Designing a minibinder against a bacterial CYTH domain-containing protein

Target sequence: MPNTFDAVPEGAHERSTAFLAVDAPQERLEQVMDEAGLHRGSLREQDGYTIPFREGGVLRIRVVEGDDQGRTGLEFTADGPTVERLEHIKQVAGEEVGASLGRSESLTWQPVD

Starting binder: HHSPEEFAVIQREAVRELARIAAIADRLLAAGRSLSEPERLAIRVREKYRLSDDEMNAVLDRLQRETPTSREVMLAFYAALFPNNN

Predicted starting complex, target first:
């Protein structure tokens, strides 16, 4: 797991993940990034994007095609320096998914210790 | 912002300056130190060359492709240089 923007070693990181099962996840991720206007200012990864937040934290979106569990879709990882920043990042992720995929789809987040 | 010909020259110079700043940032990161000074210096590079959002994004993309700058330093620069990402 790459380190977040908090390069100072003090304090705990708060992290949650969500998975959205979708067909054609690469095409879907590009749609989300385009509609949210996030291409500028996001780091392109080999398998997705990492979106930094100015006041701390990141949202990582990774394309998953047949992982160890056989899943196909988008894996979201929200990582923040505080609970409040983590909740903000999760809210942004949910809003962008809703805008791109319609309000019938939502993210279910699980904390990561 | 700049014409394409002007930007071609400016991009090379900005990437060179940022690569030096990024090397310092990677050493600070390895030492568990704050990246606030490299972030401030990266902002001054953007101001020096008067880079638009699109031009700044192109410079950072090139920095990532052409130098050994770590993912963490790249993310710090993106966050510092695009403060309106929410």
């Amino acid at each position: 797991m790459p380190n977040t923007f908090d390069a100072v070693p003090e304090g705990a990181h708060e992290r949650s993940t969500a998975f959205l099962a979708v067909d054609a996840p690469q095409e879907r991720l590009e749609q989300v990034m385009d509609e949210a206007g996030l291409h500028r200012g996001s780091l392109r990864e080999q398998d997705g994007y990492t979106i930094p937040f100015r006041e701390g934290g990141v949202l990582r979106i990774r394309v998953v095609e047949g992982d160890d569990q056989g899943r196909t879709g988008l894996e979201f990882t929200a990582d923040g320096p505080t609970v409040e920043r983590l909740e903000h990042i999760k809210q942004v992720a949910g809003e962008e998914v809703g805008a791109s995929l319609g309000r019938s789809e939502s993210l279910t987040w699980q904390p990561v210790d | 912002h700049h014409s394409p010909e002007e930007f071609a020259v400016i991009q090379r110079e900005a990437v060179r300056e940022l690569a030096r700043i990024a090397a310092i940032a990677d050493r600070l990161l390895a030492a568990g130190r704050s990246l606030s000074e490299p972030e401030r210096l990266a902002i001054r590079v953007r101001e020096k060359y008067r880079l638009s959002d699109d031009e700044m994004n192109a410079v950072l993309d090139r920095l990532q492709r052409e130098t050994p700058t770590s993912r963490e330093v790249m993310l710090a620069f993106y966050a510092a240089l695009f403060p309106n990402n929410n």

Every structure and every effect described here is computed, not measured.

Q: Should the variant with A30->R, L75->F and A79->E be considered a predicted downgrade from the starting binder?

A: Yes, a downgrade, and no reliable complex emerges. Binder A30 has no lasting contact, but in helix 4, L75 rests on target F5, L43 and T50, and A79 on target F5 and P52. Extra bulk and charge may suit this largely nonpolar patch poorly, though the replacements cannot be separated.

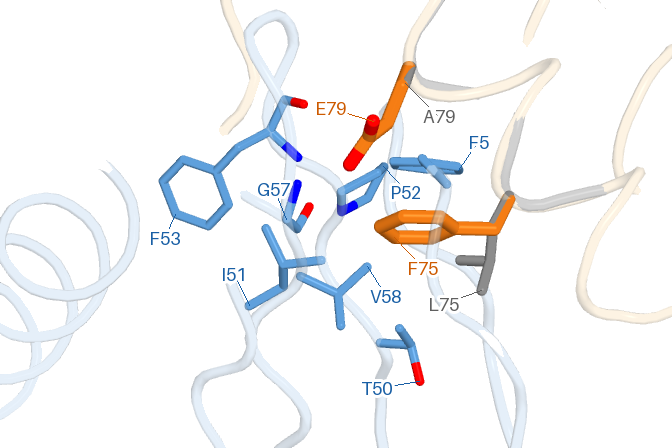
L75->F and A79->E laid onto the earlier pose near target F5, T50 and P52, with old side chains gray, new ones orange and target residues blue. The close-ups each come from a single predicted structure, whose polar contacts are dashed; the discussion ignores those that don't recur across predictions.

Q: Is predicted binding improved by R71->F, E72->L and N85->Y?

A: It appears not; it worsens, and the pose becomes uncertain. Binder R71, in helix 4, forms a salt bridge with target E45 and a hydrogen bond with target T50. Phenylalanine can make neither, a plausible cost. Binder E72 and N85 have little contact to lose.

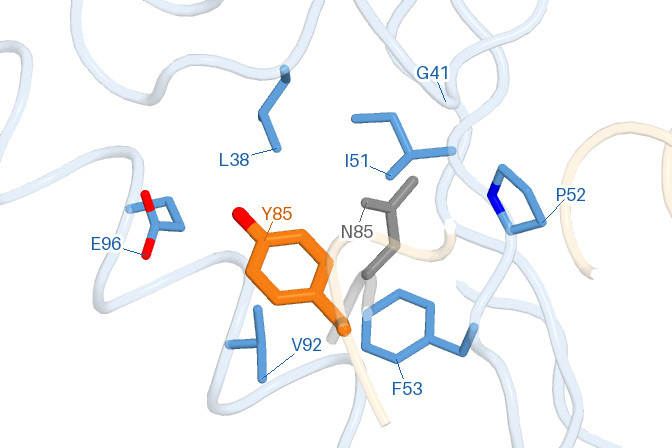
N85->Y near target L38, I51, F53 and V92.

Q: Does the variant with N57->I and F82->K outperform the incumbent in predicted binding?

A: No, it underperforms, with no dependable placement. Binder N57, in helix 3, hydrogen-bonds to the backbone of target G41, and binder F82 lies against the same glycine. Isoleucine lacks a polar group and lysine brings positive charge near target R40, so either could be responsible.

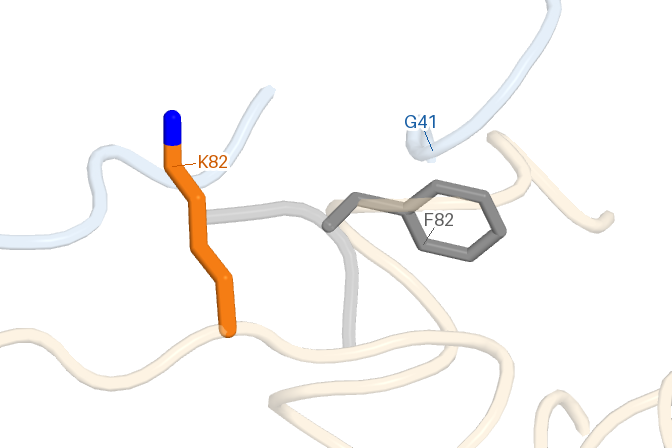
F82->K laid onto the earlier pose beside target G41.

Q: After G32->A and L75->F, is the binder expected to bind more or less avidly?

A: Less avidly, it seems, and its position is unresolved. Binder G32 is a loop residue without a regular target partner. A ring may fit badly where L75 meets target F5, L43 and T50, but losing the glycine could also strain the binder's loop.

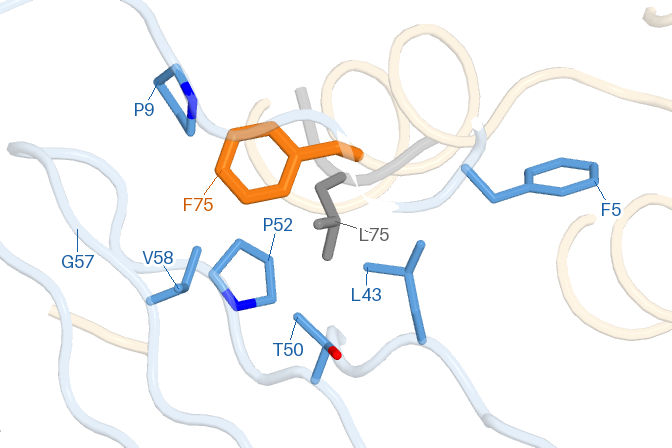
L75->F near target F5, L43, T50 and P52.

Q: Is the variant with R71->S, Y78->F and F82->W a predicted downgrade?

A: Yes, a downgrade, without a trustworthy pose. Serine is short and uncharged, so it cannot reproduce binder R71's salt bridge to target E45. Binder Y78, lying along target G41, S42 and L43, loses its hydroxyl, and the ring beside target G41 grows. Any of these might hurt.

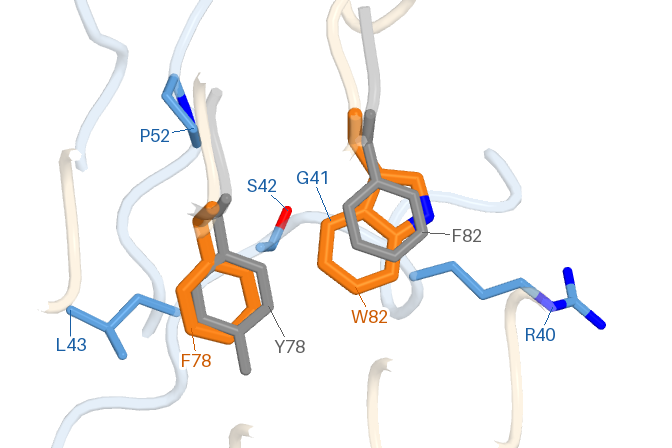
Y78->F and F82->W near target R40, G41, S42 and L43.

Q: Do G32->L, E72->H and N86->Y improve the modelled binding?

A: It appears not; it worsens, and no convincing complex forms. Binder G32 and E72 make no consistent contact, and the terminal N86 only grazes target F53, H88 and V92. These contacts do not explain the decline.

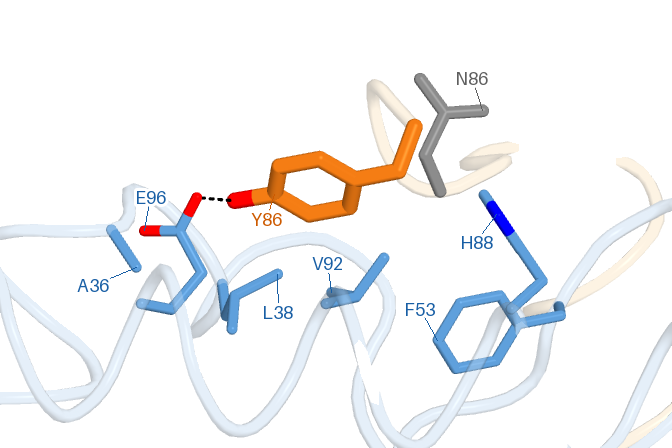
N86->Y near target F53, H88 and V92.

Q: Is the variant with L35->A and R71->F predicted to outperform the incumbent?

A: No, it underperforms, and the docking is doubtful. Binder R71 again gives up its polar links to target E45 and T50, the likeliest cause. Binder L35 has no stable target contact here, although shortening it could disturb the binder's own packing.

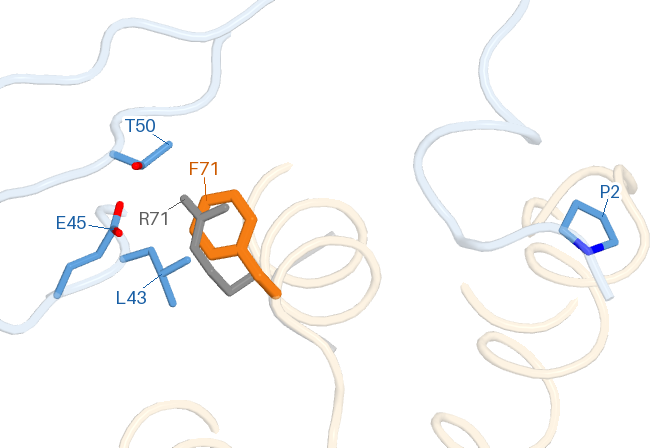
R71->F near target L43, E45 and T50.

Q: After E72->R and N85->F, does the modelled binder hold the target more or less avidly?

A: Far more avidly, it seems, and this variant becomes the incumbent. Binder position 72, previously unengaged, forms a salt bridge with target D6. In the binder's tail, N85 only brushes the surface, whereas F85 nestles among target L38, I51, F53, V92 and E96 and makes a backbone-to-backbone hydrogen bond with target R54.

Its neighbours join in: binder N84 engages target L38 and the R40 backbone, and binder N86 bonds to the target E55 backbone, while binder P83 loses its packing on target R54. A ring in a mostly hydrophobic pocket plausibly anchors the tail, but neither replacement is tested alone.

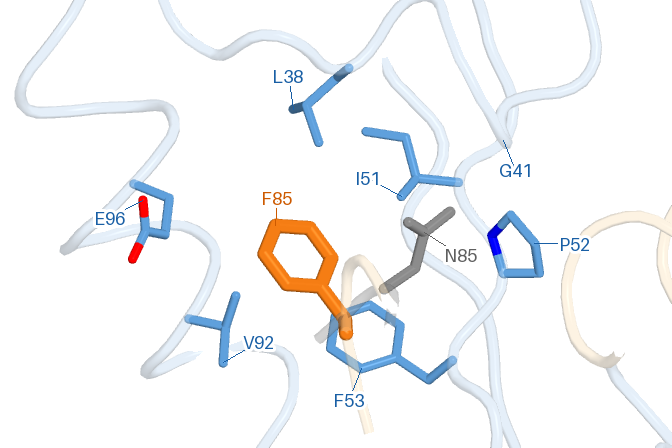
N85->F near target L38, I51, F53, V92 and E96.

Q: Should the variant with A79->V, F82->K and P83->A count as a predicted downgrade?

A: Yes, a large one, with no credible pose. Valine adds a branch where binder A79 meets target F5 and P52, and lysine puts positive charge where binder F82 touches target R40 and G41. Binder P83 hardly reaches target R54 but may stiffen the tail. Each is a possible cause.

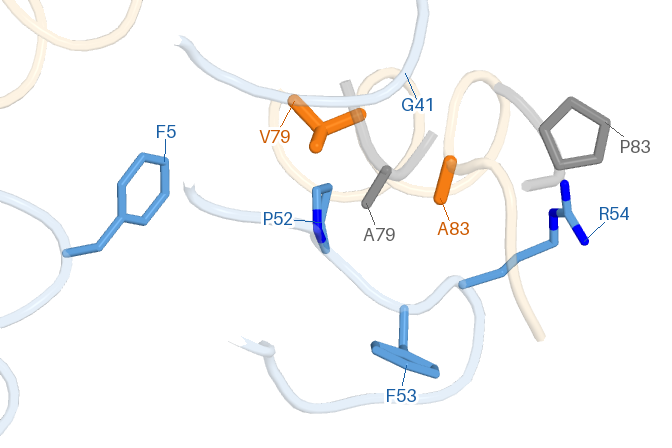
A79->V and P83->A near target F5, P52 and R54.

Q: Is the binder's predicted affinity improved by D61->R, F77->L and F82->Q?

A: It appears so, and all three carry forward. Binder positions 61 and 77 previously have no sustained contact. Now R61, in helix 3, hydrogen-bonds to the backbone of target H39 and S42, and L77, in helix 4, leans on target F5. Binder Q82 stays against target R40 and bonds to its backbone.

The interface also shifts. Binder S34 and L35 bond to target D6, and L35 meets target F5 as binder L75 and A79 leave it. Binder N57 loses its bond to target G41. The gain belongs to the set as a whole.

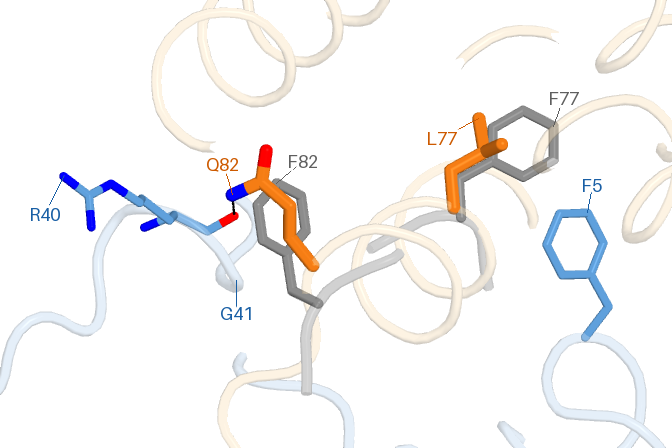
F82->Q and F77->L near target F5, R40 and G41.

Q: Does the D53->M variant outperform the incumbent in predicted binding?

A: No, they perform about alike, so D53 stays. In the binder's helix 3, methionine lies against target R40, which the aspartate scarcely reaches, while binder N84 loses a bond to the target G41 backbone. These changes may cancel, or both may matter little.

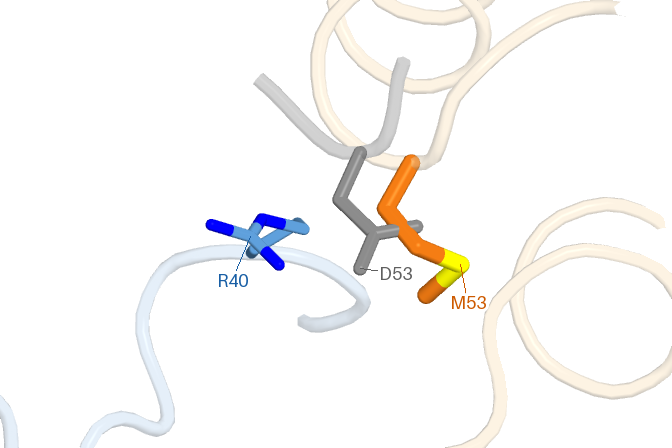
D53->M beside target R40.

Q: After L77->V and F85->I, is binding expected to be more or less avid?

A: Much less avid, it seems. Binder V77 still touches target F5. Binder I85 keeps target L38, F53 and V92 and the R54 backbone bond, but no longer reaches target I51 or E96. Binder N84 trades its contacts with target G41 and S42 for a bond to the target G37 backbone. An underfilled pocket is a reasonable inference, though valine may also weaken helix 4.

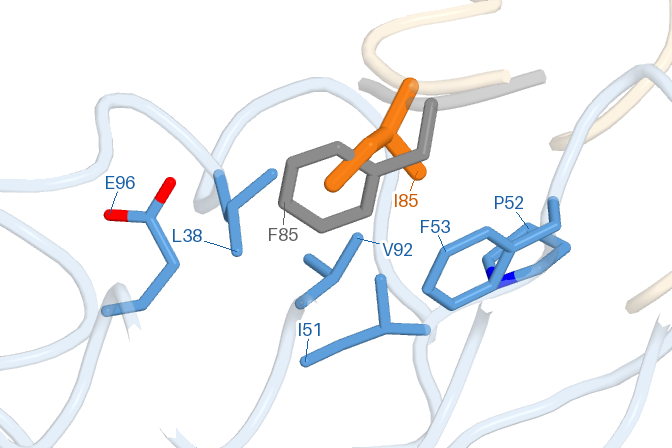
F85->I near target L38, I51, F53, V92 and E96.

Q: Is the N84->M variant a predicted downgrade from the incumbent?

A: Yes, a severe one, and the complex is no longer well defined. Binder N84 hydrogen-bonds to target S42 and to the backbone of target L38 and G41. Methionine is longer and lacks the amide. This lone replacement suggests that the target loop favors a compact polar partner here.

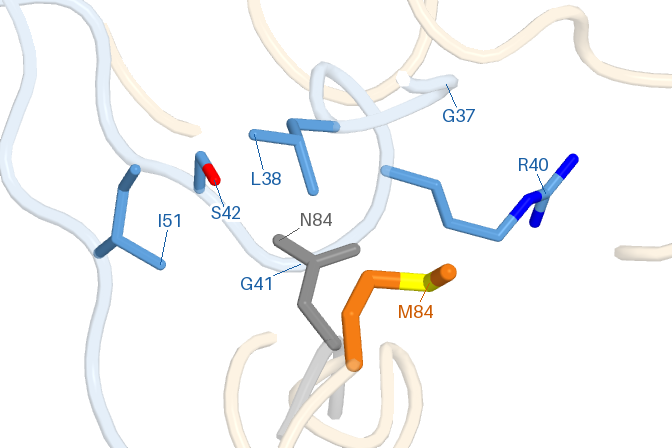
N84->M near target L38, G41 and S42.

Q: Is modelled binding improved by S36->I, E39->R and R72->W?

A: It appears not; it worsens sharply. In the binder's helix 2, position 36 makes only glancing contact either way, while E39's packing and backbone bonds around target N3, T4 and F5 give way to faint contacts. Binder W72 rests on target F5 but loses R72's bonds to the target F5 and V8 backbone.

Binder L35, Q64 and L77 also lose contacts, although Q82 gains hydrogen bonds. A loosened hold on the target's N-terminal segment may explain the result, with no single replacement clearly to blame.

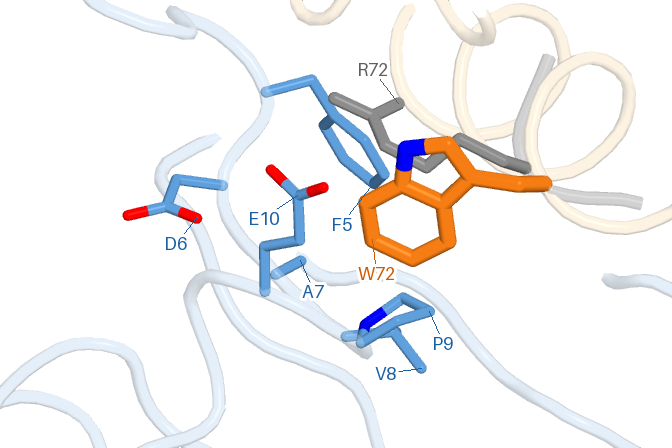
R72->W near target F5, D6, V8 and E10.

Q: Is the Q82->L variant predicted to outperform the incumbent?

A: Yes, it outperforms and becomes the incumbent. Binder L82 gives up glutamine's bond to the target R40 backbone but covers both R40 and G41. Binder N57 regains its bond to target G41, while binder N84 loses its backbone bonds to target L38 and G41 and its packing on G41, so those particular contacts seem dispensable. Leucine probably suits the nonpolar stem of the arginine and the exposed glycine.

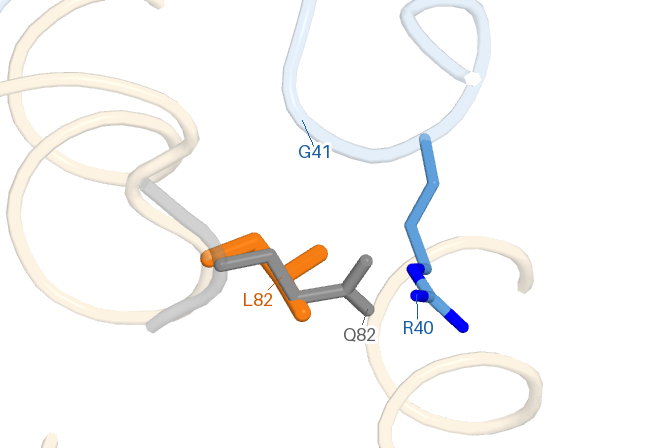
Q82->L beside target R40 and G41.

Q: After L82->K, is the binder expected to bind more or less avidly?

A: Far less avidly, it seems. Binder K82 still lies on target R40 and G41, but brings its positive charge close to the arginine's, and binder D53 loses its packing there. Repulsion is the likely reason, consistent with both earlier variants carrying K82.

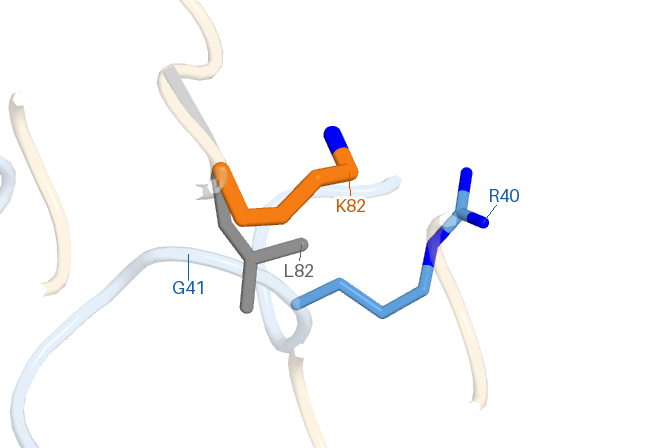
L82->K beside target R40 and G41.

Q: Should the E39->D variant be considered a predicted downgrade?

A: No, essentially a lateral move, and E39 stays. Binder E39 contacts target N3, T4 and F5 and bonds to the backbone of the last two, whereas the shorter aspartate just skims N3. Those contacts apparently add little, which makes their loss a weak explanation for the earlier variant containing E39->R.

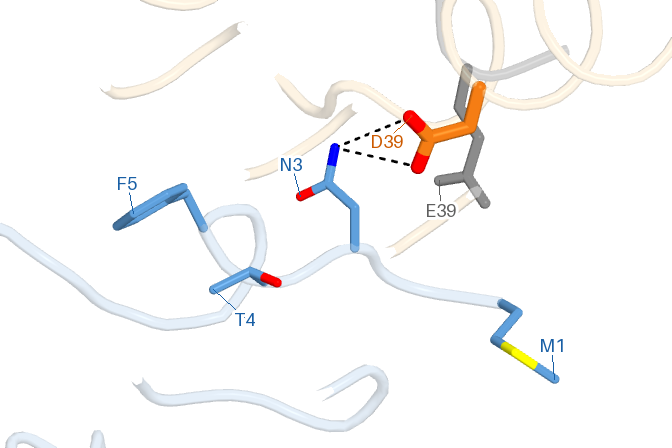
E39->D near target N3, T4 and F5.

Q: Do Y78->Q and N84->W improve predicted binding?

A: It appears not; it worsens greatly. Binder Q78 gains bonds to the backbone of target G41 and S42 but loses tyrosine's contact with target L43. Binder W84 leans on target R40, abandoning asparagine's bond to that backbone and its contact with target L38. Binder D53 and N57 lose contacts too. The result echoes N84->M, but losing the tyrosine ring may also contribute.

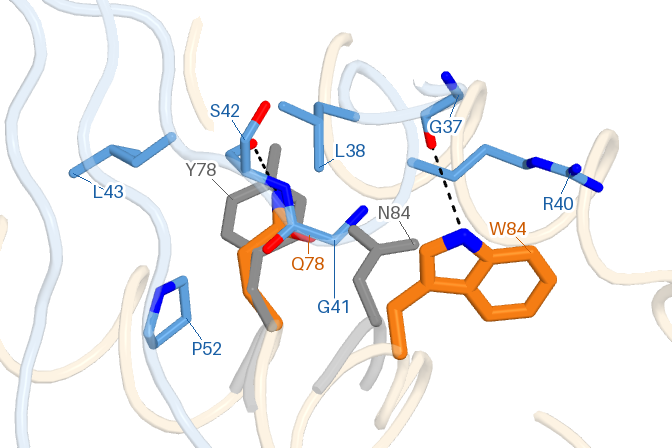
Y78->Q and N84->W near target L38, R40, G41, S42 and L43.

The best design overall carries D61->R, E72->R, F77->L, F82->L and N85->F. Its modelled interface is confident, and it is predicted to bind far better than the start.

Final binder: HHSPEEFAVIQREAVRELARIAAIADRLLAAGRSLSEPERLAIRVREKYRLSDDEMNAVLRRLQRETPTSRRVMLALYAALLPNFN

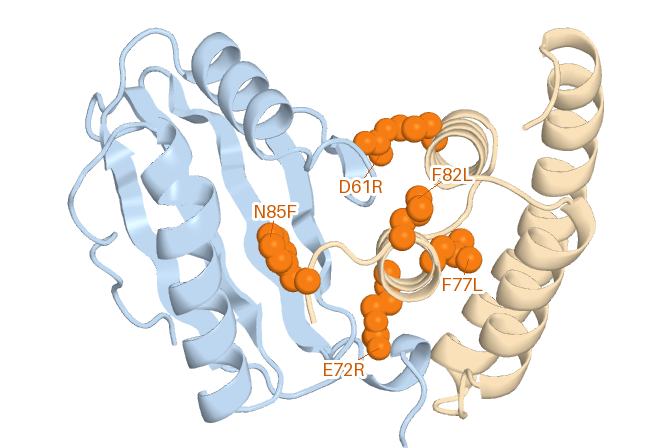
The whole final complex, with the target pale blue, the binder pale orange and side chains that differ from the start as orange spheres.

The predictions favor a binder whose tail is anchored by phenylalanine at 85, among target L38, I51, F53 and V92, with asparagine at 84 beside the target loop. At binder 82 they favor an uncharged side chain against target R40 and G41, with leucine preferred to glutamine. These preferences at 82 and 84 have the clearest support, since they come from single replacements.

With less certainty, they favor arginine at binder 71 for target E45 and T50, and arginines at 61 and 72 that reach target backbone. Along helix 4, the favored side chains are leucine at 75 on target L43, T50 and P52, leucine at 77 on target F5, tyrosine at 78 along target G41 to L43, and a small alanine at 79 against target P52.

Binder 53 tolerates methionine and 39 tolerates aspartate, without predicted gain. The changes to avoid are lysine at 82 and large hydrophobic side chains at 84, and probably also shrinking F85, enlarging L75 or A79, or removing the charge at 71.